The target is a type II toxin-antitoxin system RelE/ParE family toxin from Verrucomicrobiota.

Target sequence: MIRVLLSERIKKTAGKLPPDVREKASQAIADVGPAFGDPHQHRGLGLRKLARRSYEVRVHLQWRVVFIYDGKTLIAYDVMNHDEVLLWLRGQRK

Starting nanobody, numbered sequentially along the chain: QVQLVESGGGLVQAGGSLRLSCAASGIFFVLETMAWYRQDPGKQRALVARINPDGSTNYDDSVKGRFTISRDNAKNTVHLQMNSLKPEDTAVYYCNARDVSTGKDYWGQGTQVTVSS

Predicted starting complex, target first:
């Protein structure tokens, strides 16, 4: 089971989210550790690779939990909407 | 809407055990500090046990070695395993969640624990 850490950024975002999004985001983070690295469980969670080290889980039509993988640990980085994920990915190519 | 619902209280003989459970909804559970408090008649609520998001715990000295707090992030529950119960453990026990981002506290309705001789 992979270790999942919570970023300081996601802690700040959490208070700004609607209650139902908070609950779903929390569940996605709790579920991802046991499932990471198993293609069947990735599909069941909706865990998708975005880039070499970046993943998302869609927790609502508009909302995603974004993760960074460093080869050993997953970091739950932030909760973003679709457009924010696209902008974030562009910033990462630097 | 945030809800915390306690269960598992009741009447037990001294030396016995109880397991309290708290089911949470409407919160970002993996980020919350969860705790159990107790309240004696005419007094303010006092911390019994706390568990942080990283799993680290704190206990009141009177319960160390007898009580164990735990959390299940997949089920959004926090538990208090109460062993070697004494009559002085008799109280109403409350589940508490503290929002890490706002500092806001949420409370359950409380569950009565009564320990008889």
């Amino acid at each position: 089971m992979i270790r999942v850490l919570l970023s300081e950024r996601i802690k700040k975002t959490a208070g700004k989210l609607p209650p139902d999004v908070r609950e779903k985001a929390s569940q996605a983070i709790a579920d991802v550790g046991p499932a990471f690295g198993d293609p069947h469980q990735h599909r069941g969670l909706g865990l998708r690779k975005l880039a070499r080290r970046s993943y998302e889980v869609r927790v609502h039509l508009q909302w995603r939990v974004v993760f960074i993988y460093d080869g050993k640990t997953l970091i739950a980085y932030d909760v973003m909407n679709h457009d924010e994920v696209l902008l974030w990915l562009r910033g990462q190519r630097k | 809407q945030v809800q915390l619902v306690e269960s598992g209280g009741g009447l037990v003989q001294a030396g016995g055990s109880l397991r309290l459970s708290c089911a949470a909804s409407g919160i970002f559970f993996v980020l919350e500090t969860m705790a159990w408090y107790r309240q004696d008649p005419g007094k303010q609520r006092a911390l019994v046990a706390r568990i942080n998001p990283d799993g680290s715990t704190n206990y009141d000295d009177s319960v160390k070695g007898r009580f164990t707090i735990s959390r299940d992030n997949a089920k959004n529950t926090v538990h208090l395993q109460m062993n070697s119960l004494k009559p002085e453990d008799t109280a109403v026990y409350y589940c508490n969640a503290r929002d890490v981002s706002t500092g806001k506290d949420y409370w359950g309705q409380g569950t009565q624990v009564t320990v008889s001789s």

Every structure and outcome here comes from computation, not from measurement.

Round 1 made two substitutions in the starting binder, the first reference: G26V in CDR1 and D99W in CDR3. G26 had hydrogen-bonded through its backbone to target E23, while D99 had no steady contact. The pair was expected to lower affinity sharply. No reliable binding pose emerged. Branched valine may have strained a backbone shape that suited glycine, but the bulky tryptophan could also have been responsible.

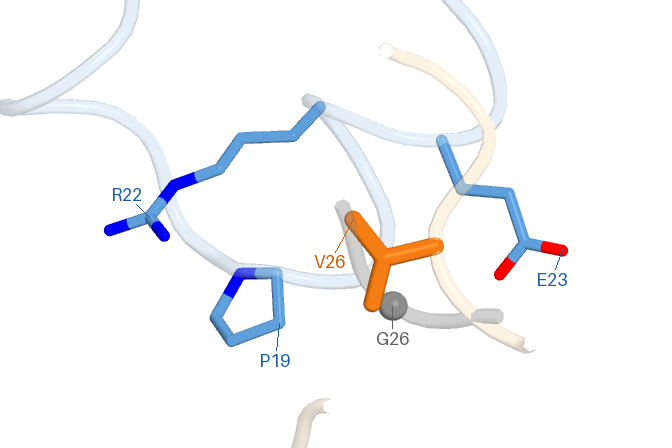
G26V laid onto the reference pose near target P19, R22 and E23, with the old side chain gray, the new one orange and target residues blue. Dashes in these pictures mark polar contacts in a single prediction; the text counts only contacts that most of the models share.

Round 2 tried L31F in CDR1, where the leucine had rested against target L6 and K11. I'd call it a heavy loser for predicted binding. The model could not place the binder with confidence. Phenylalanine kept the position hydrophobic, but its larger, stiffer ring may have been hard to accommodate in the loop as it then stood.

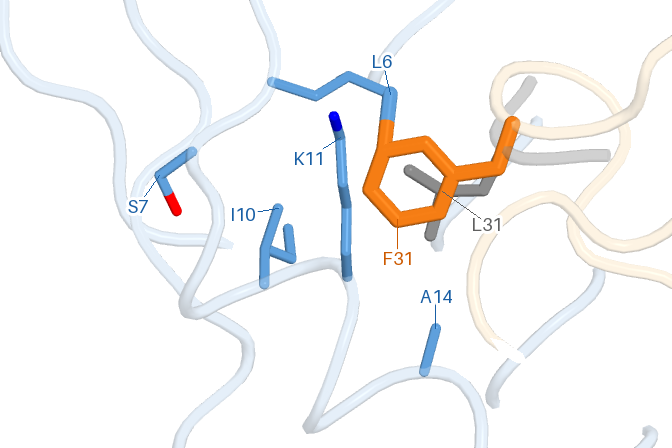
L31F with target L6, I10, K11 and A14.

Round 3 introduced G26Q alone, at the glycine whose backbone bonded to target E23. Predicted binding was far worse than that of the reference, and the pose was uncertain. With no other substitution involved, this suggested that the loop needed glycine's backbone freedom or its lack of a side chain.

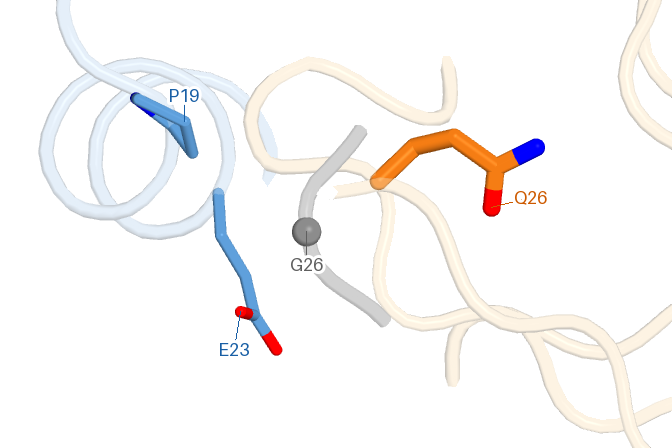
G26Q laid onto the reference pose beside target P19 and E23.

Round 4 combined L31F with N52K and P53S in CDR2. L31 had leaned on target L6 and K11, and neither CDR2 residue had made lasting contact. The set was expected to weaken binding greatly. It yielded no dependable pose, so the CDR2 changes had not rescued L31F, though their own effects could not be separated.

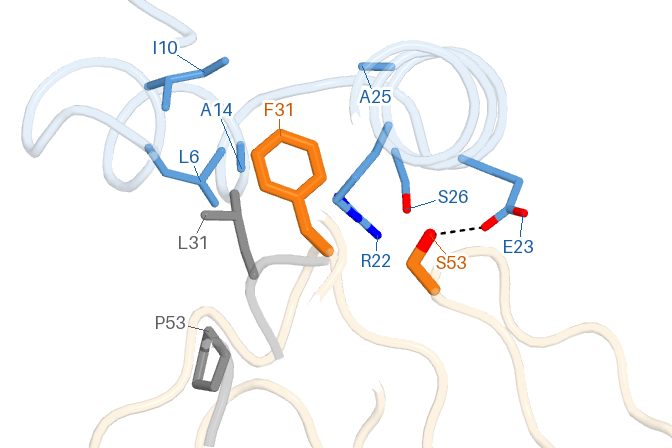
L31F and P53S, with target residues including L6, I10, A14 and R22.

Round 5 tested E32Y, at a CDR1 glutamate with no steady hold on the target. I'd count it a major loss for predicted affinity. The complex could not be modelled confidently. Contacts did not explain this, although a large ring here might have disturbed the neighboring residues that did touch the target.

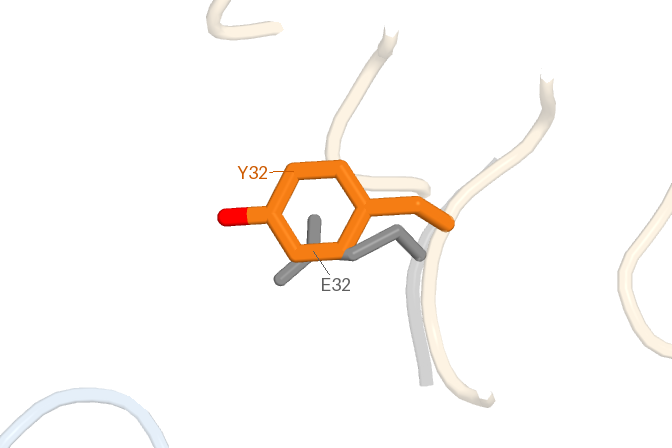
E32Y, with no target residue close enough to be drawn.

Round 6 brought together F29W in CDR1 with D99G and Y106R in CDR3. The backbone of F29 had bonded to target S26, Y106 had grazed target R22, and D99 had no regular partner. Modelled binding fell far below that of the reference, with no settled pose. Removing an acid and adding a base near the target's arginine may have been unfavorable, as may the larger ring at 29.

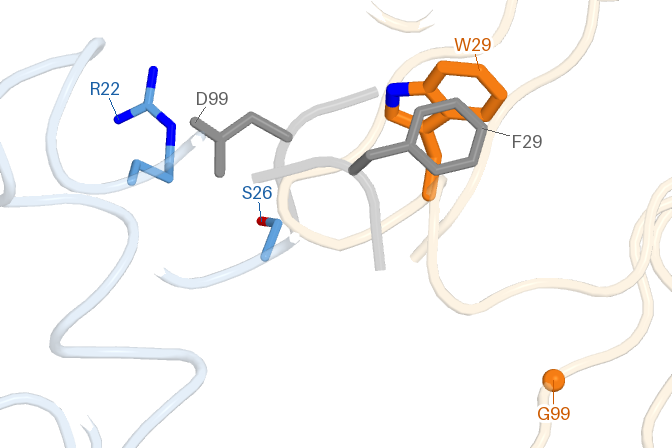
F29W and D99G with target R22 and S26.

Round 7 lengthened two CDR3 acids through D99E and D105E. Neither aspartate had engaged the target consistently. The pair was expected to raise affinity, and it became the reference. E99 formed a salt bridge with target R22, while E105 remained without a steady partner. Pairing a carboxylate with that arginine was the likeliest source of the gain, though neither substitution was tested alone.

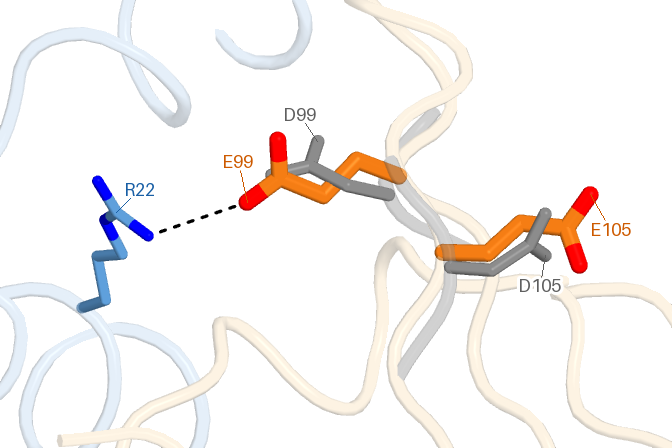
D99E and D105E with target R22.

Round 8 added L31F and the CDR3 substitution K104R to this new reference. L31 had lain against target L6 and K11, whereas K104 had no stable contact. I'd call the combination a big loser for predicted binding. No trustworthy pose was found. K104R preserved the charge, so suspicion fell mainly on L31F, which had already fared badly alone.

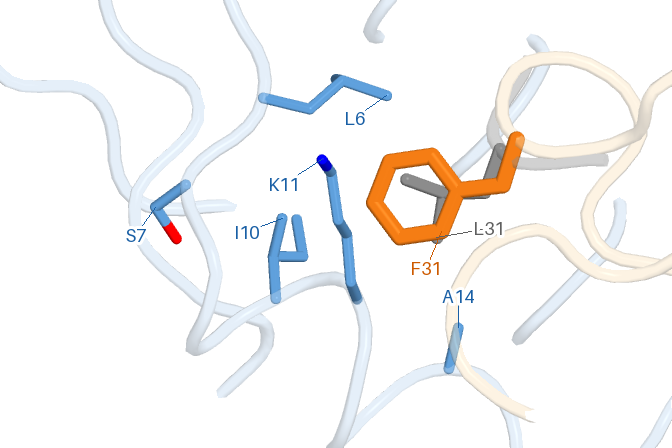
L31F with target L6, S7, I10, K11 and A14.

Round 9 paired L31F with its neighbor E32T. The leucine had contacted target L6 and K11, and the glutamate had touched nothing consistently. Predicted binding was better than that of the reference, so both substitutions were carried forward. F31 packed against the same L6 and K11, while T32 made no steady contact. Elsewhere, binder T102 settled against target G15, and binder F28 lost touch with target L17. Every earlier variant with F31 had retained E32, so the smaller, uncharged threonine may have let the loop accommodate the ring. Without a test of E32T alone, the credit belonged to the pair.

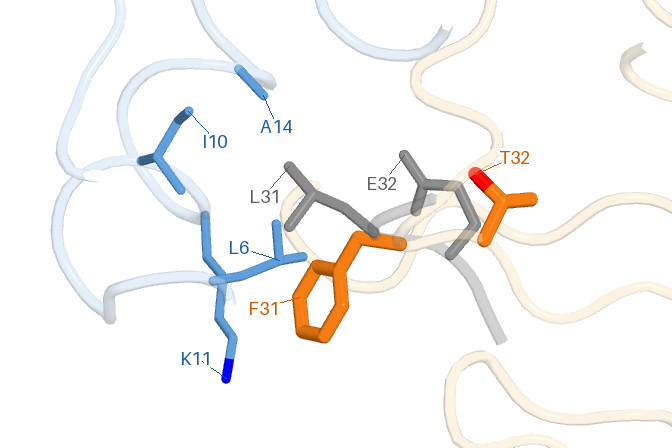
L31F and E32T with target L6, I10, K11 and A14.

Round 10 made V30Q and F31E in CDR1. V30 had nestled against target L6, S26 and I29 and bonded to S26 through its backbone, while F31 had covered L6 and K11. The substitutions were expected to cut affinity severely. The binder no longer had a convincing pose. Polar side chains probably suited the greasy L6 and I29 surface poorly, even with target K11 nearby as a possible partner for glutamate.

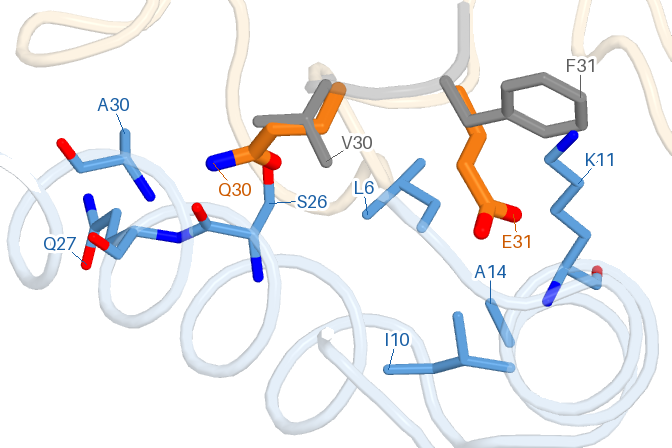
V30Q and F31E laid onto the reference pose, with target residues including L6, K11 and S26.

Round 11 changed three CDR1 residues through I27Y, V30Y and F31L. I27 had brushed target R22, E23 and S26, V30 had sat against L6, S26 and I29, and F31 had met L6 and K11. I'd rate the trio a large setback for predicted binding. Its placement on the target was unresolved. Tyrosine may have been too big for the valine's site, but the other two changes clouded that reading.

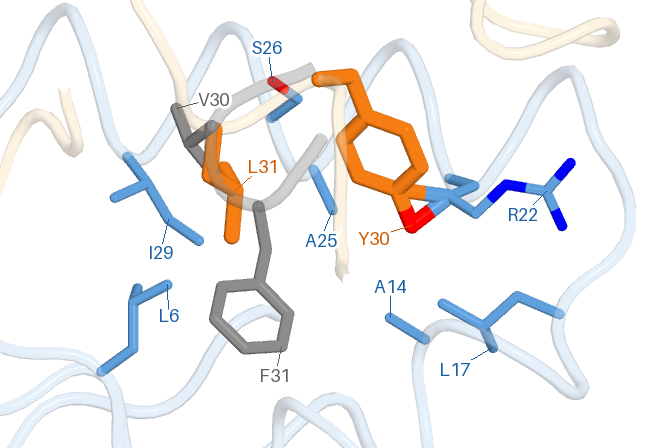
V30Y and F31L, with target residues including L6, S26 and I29.

Round 12 combined G26S, F28R and Y106I. G26 had supplied the backbone bond to target E23, and Y106 had only skimmed target R22. Binder F28 had been lodged among I10, A14, R22, A25, S26 and I29, on two target helices. Computed binding was much poorer than that of the reference, and no firm pose resulted. Putting a positive charge into that largely nonpolar site, beside R22, was a plausible cause, though losing the glycine could also have mattered.

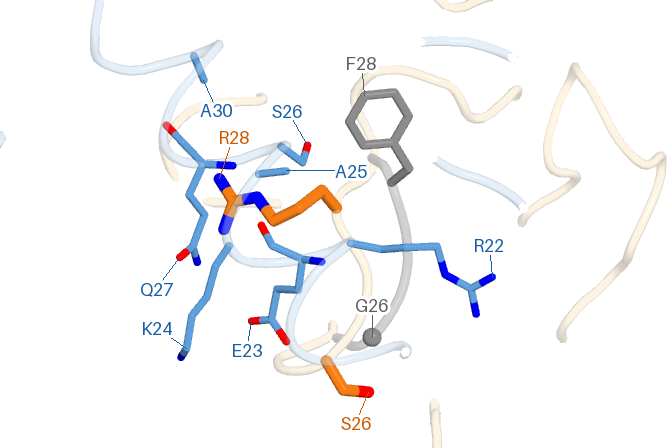
F28R and G26S laid onto the reference pose, with target residues including R22, E23, A25 and S26.

Round 13 tried V100G in CDR3. The valine had touched target K11 in the starting design but had no steady contact in the current reference. The substitution was expected to improve affinity, and it was kept. G100 made no lasting contact itself, but binder S101 now packed against target A14, and the backbone of binder G26 gained a hydrogen bond to target R22. Glycine probably helped indirectly, by letting CDR3 settle into a better shape.

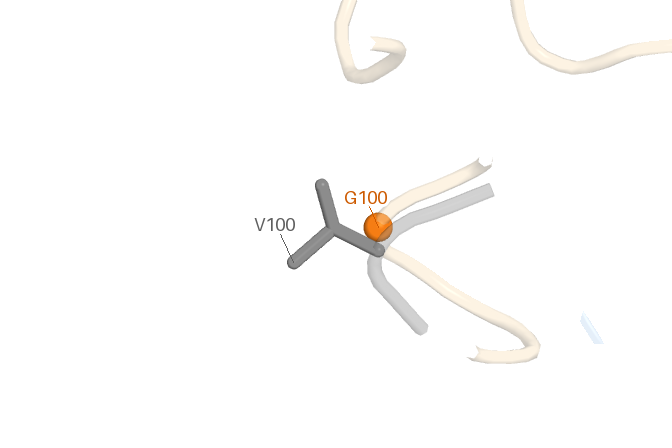
V100G, with no target residue close enough to be drawn.

Round 14 made F28E alone, replacing the ring that sat among target I10, A14, R22, A25, S26 and I29. I'd call it a severe loser for predicted binding. The model offered no credible pose. Together with the F28R variant, this suggested that the site favored hydrophobic bulk over either charge, despite the adjacent arginine.

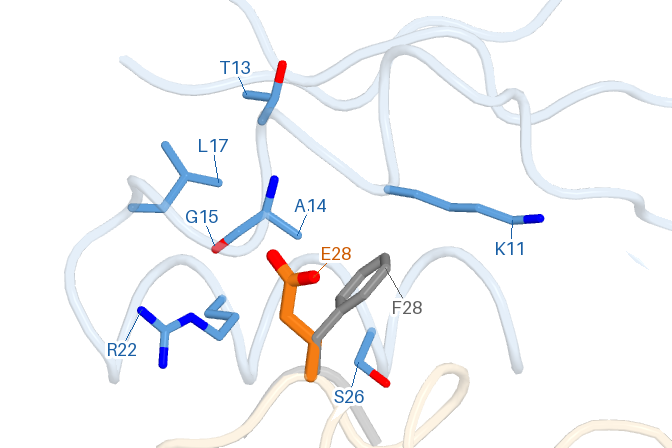
F28E laid onto the reference pose, with target residues including A14, L17, R22 and S26.

Round 15 placed three aspartates in CDR3 through E99D, T102D and E105D. E99 had formed a salt bridge with target R22, T102 had rested on target G15, and E105 had no steady partner. Predicted binding surpassed that of the reference, and this variant took its place. D99 and D102 both formed salt bridges with R22, while D105 stayed unengaged. Binder V30 also reached target A30, although the bonds from binder G26 to R22 and from binder S101 to the backbone of target K11 were lost. The second acid on R22 probably helped, but it was not tested separately. In this reshaped loop, position 99 reached the arginine without glutamate's extra length.

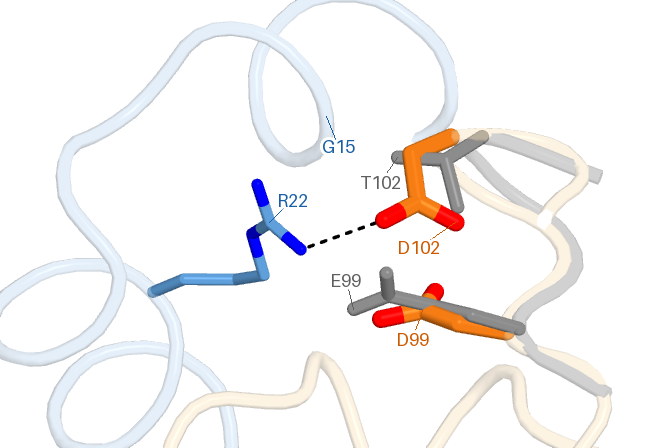
T102D and E99D with target G15 and R22.

Round 16 tested F29R with S101G. F29 had bonded through its backbone to target S26, and S101 had lain against target A14. The pair was expected to reduce affinity drastically. No pose could be assigned with confidence. Arginine could in principle make the same backbone bond, so the cause may have been lost support for CDR1, lost packing on A14, or both.

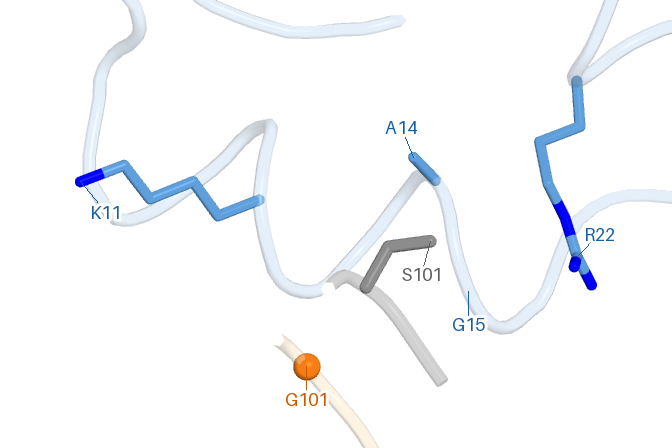
S101G laid onto the reference pose near target K11, A14, G15 and R22.

Round 17 introduced G26P, F31R and S101D. The original residues had respectively bonded to target E23, packed on L6 and K11, and touched A14. I'd judge the set a steep loss for predicted binding. The binding arrangement was left uncertain, and each change offered a possible reason. Proline restricts the backbone and lacks an amide hydrogen, arginine could have repelled target K11, and aspartate put a charge beside nonpolar A14.

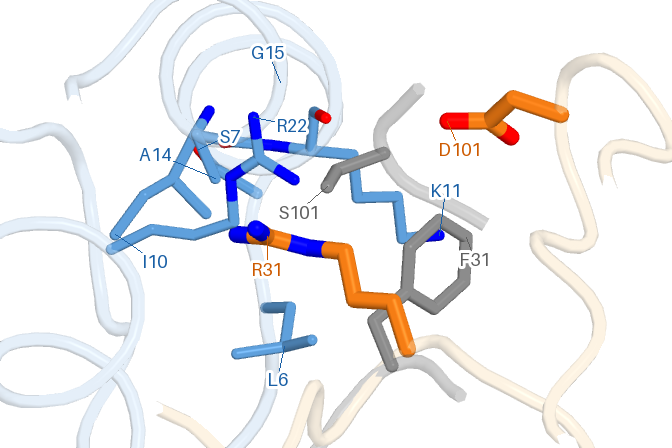
F31R and S101D laid onto the reference pose, with target residues including L6, K11 and A14.

Round 18 examined G26S by itself, again at the backbone link to target E23. Modelled binding was far weaker than that of the reference. S26 in the binder still made that hydrogen bond, so the contact did not account for the drop. As with the other replacements here, a side chain may have cost the loop a conformation that glycine adopts easily.

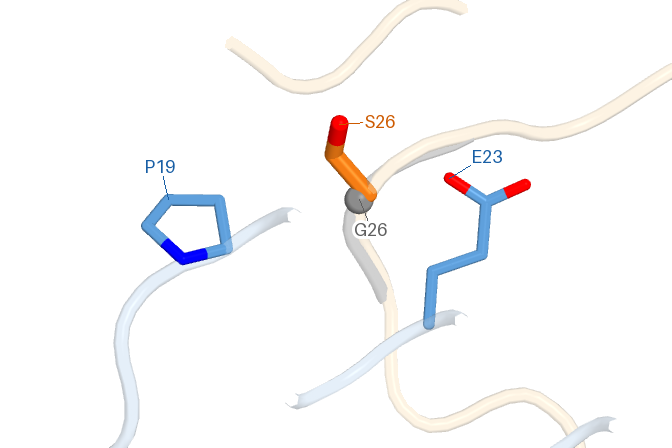
G26S with target P19 and E23.

Round 19 made S101T, adding a methyl group to the serine that lay against target A14. It was expected to lower affinity, though less dramatically than the other losses, and was not kept. T101 still packed on A14, leaving no obvious explanation in the contacts. Its branched side chain may have fitted the loop less comfortably.

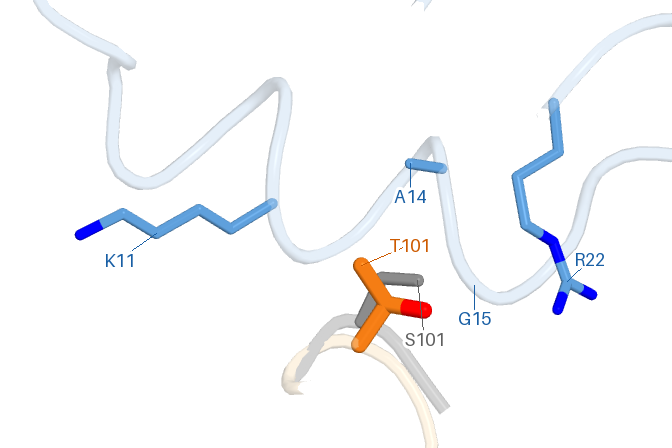
S101T with target K11, A14, G15 and R22.

The best design was the one from round 15, with a confidently modelled interface and predicted binding far better than at the start. It carried L31F, E32T, V100G and T102D, with positions 99 and 105 back at their original aspartates.

Final sequence: QVQLVESGGGLVQAGGSLRLSCAASGIFFVFTTMAWYRQDPGKQRALVARINPDGSTNYDDSVKGRFTISRDNAKNTVHLQMNSLKPEDTAVYYCNARDGSDGKDYWGQGTQVTVSS

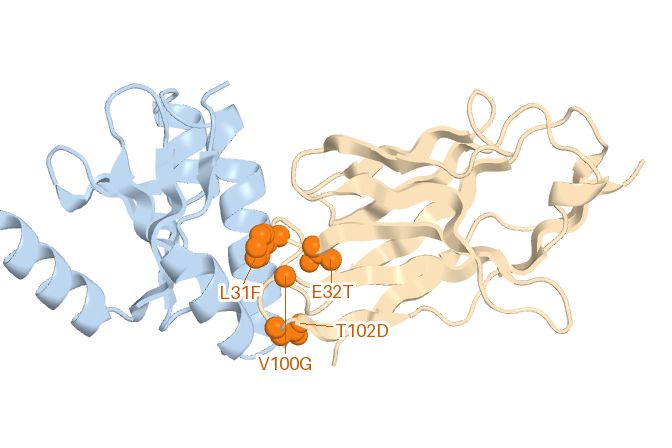
The whole final complex, with the target pale blue, the binder pale orange and the side chains that differ from the start as orange spheres.

For this target, the predictions favored a hydrophobic CDR1 supported by an acidic CDR3. Binder F28 filled the site lined by target I10, A14, R22, A25, S26 and I29. Compact V30 covered target L6, S26, I29 and A30, and F31 lay on L6 and K11, though that ring was favored only alongside T32. Backbone hydrogen bonds, from binder G26 to target E23 and from F29 and V30 to target S26, secured the loop. In CDR3, the predictions favored acids at 99 and 102 around target R22, a flexible glycine at 100, and a small serine at 101 against target A14.

They disfavored every replacement tried for G26, charge at 28 and tyrosine at 32. Variants with charge at 31, glutamine or tyrosine at 30, or a replacement for F29 also fared poorly, although those substitutions were only tested in combination.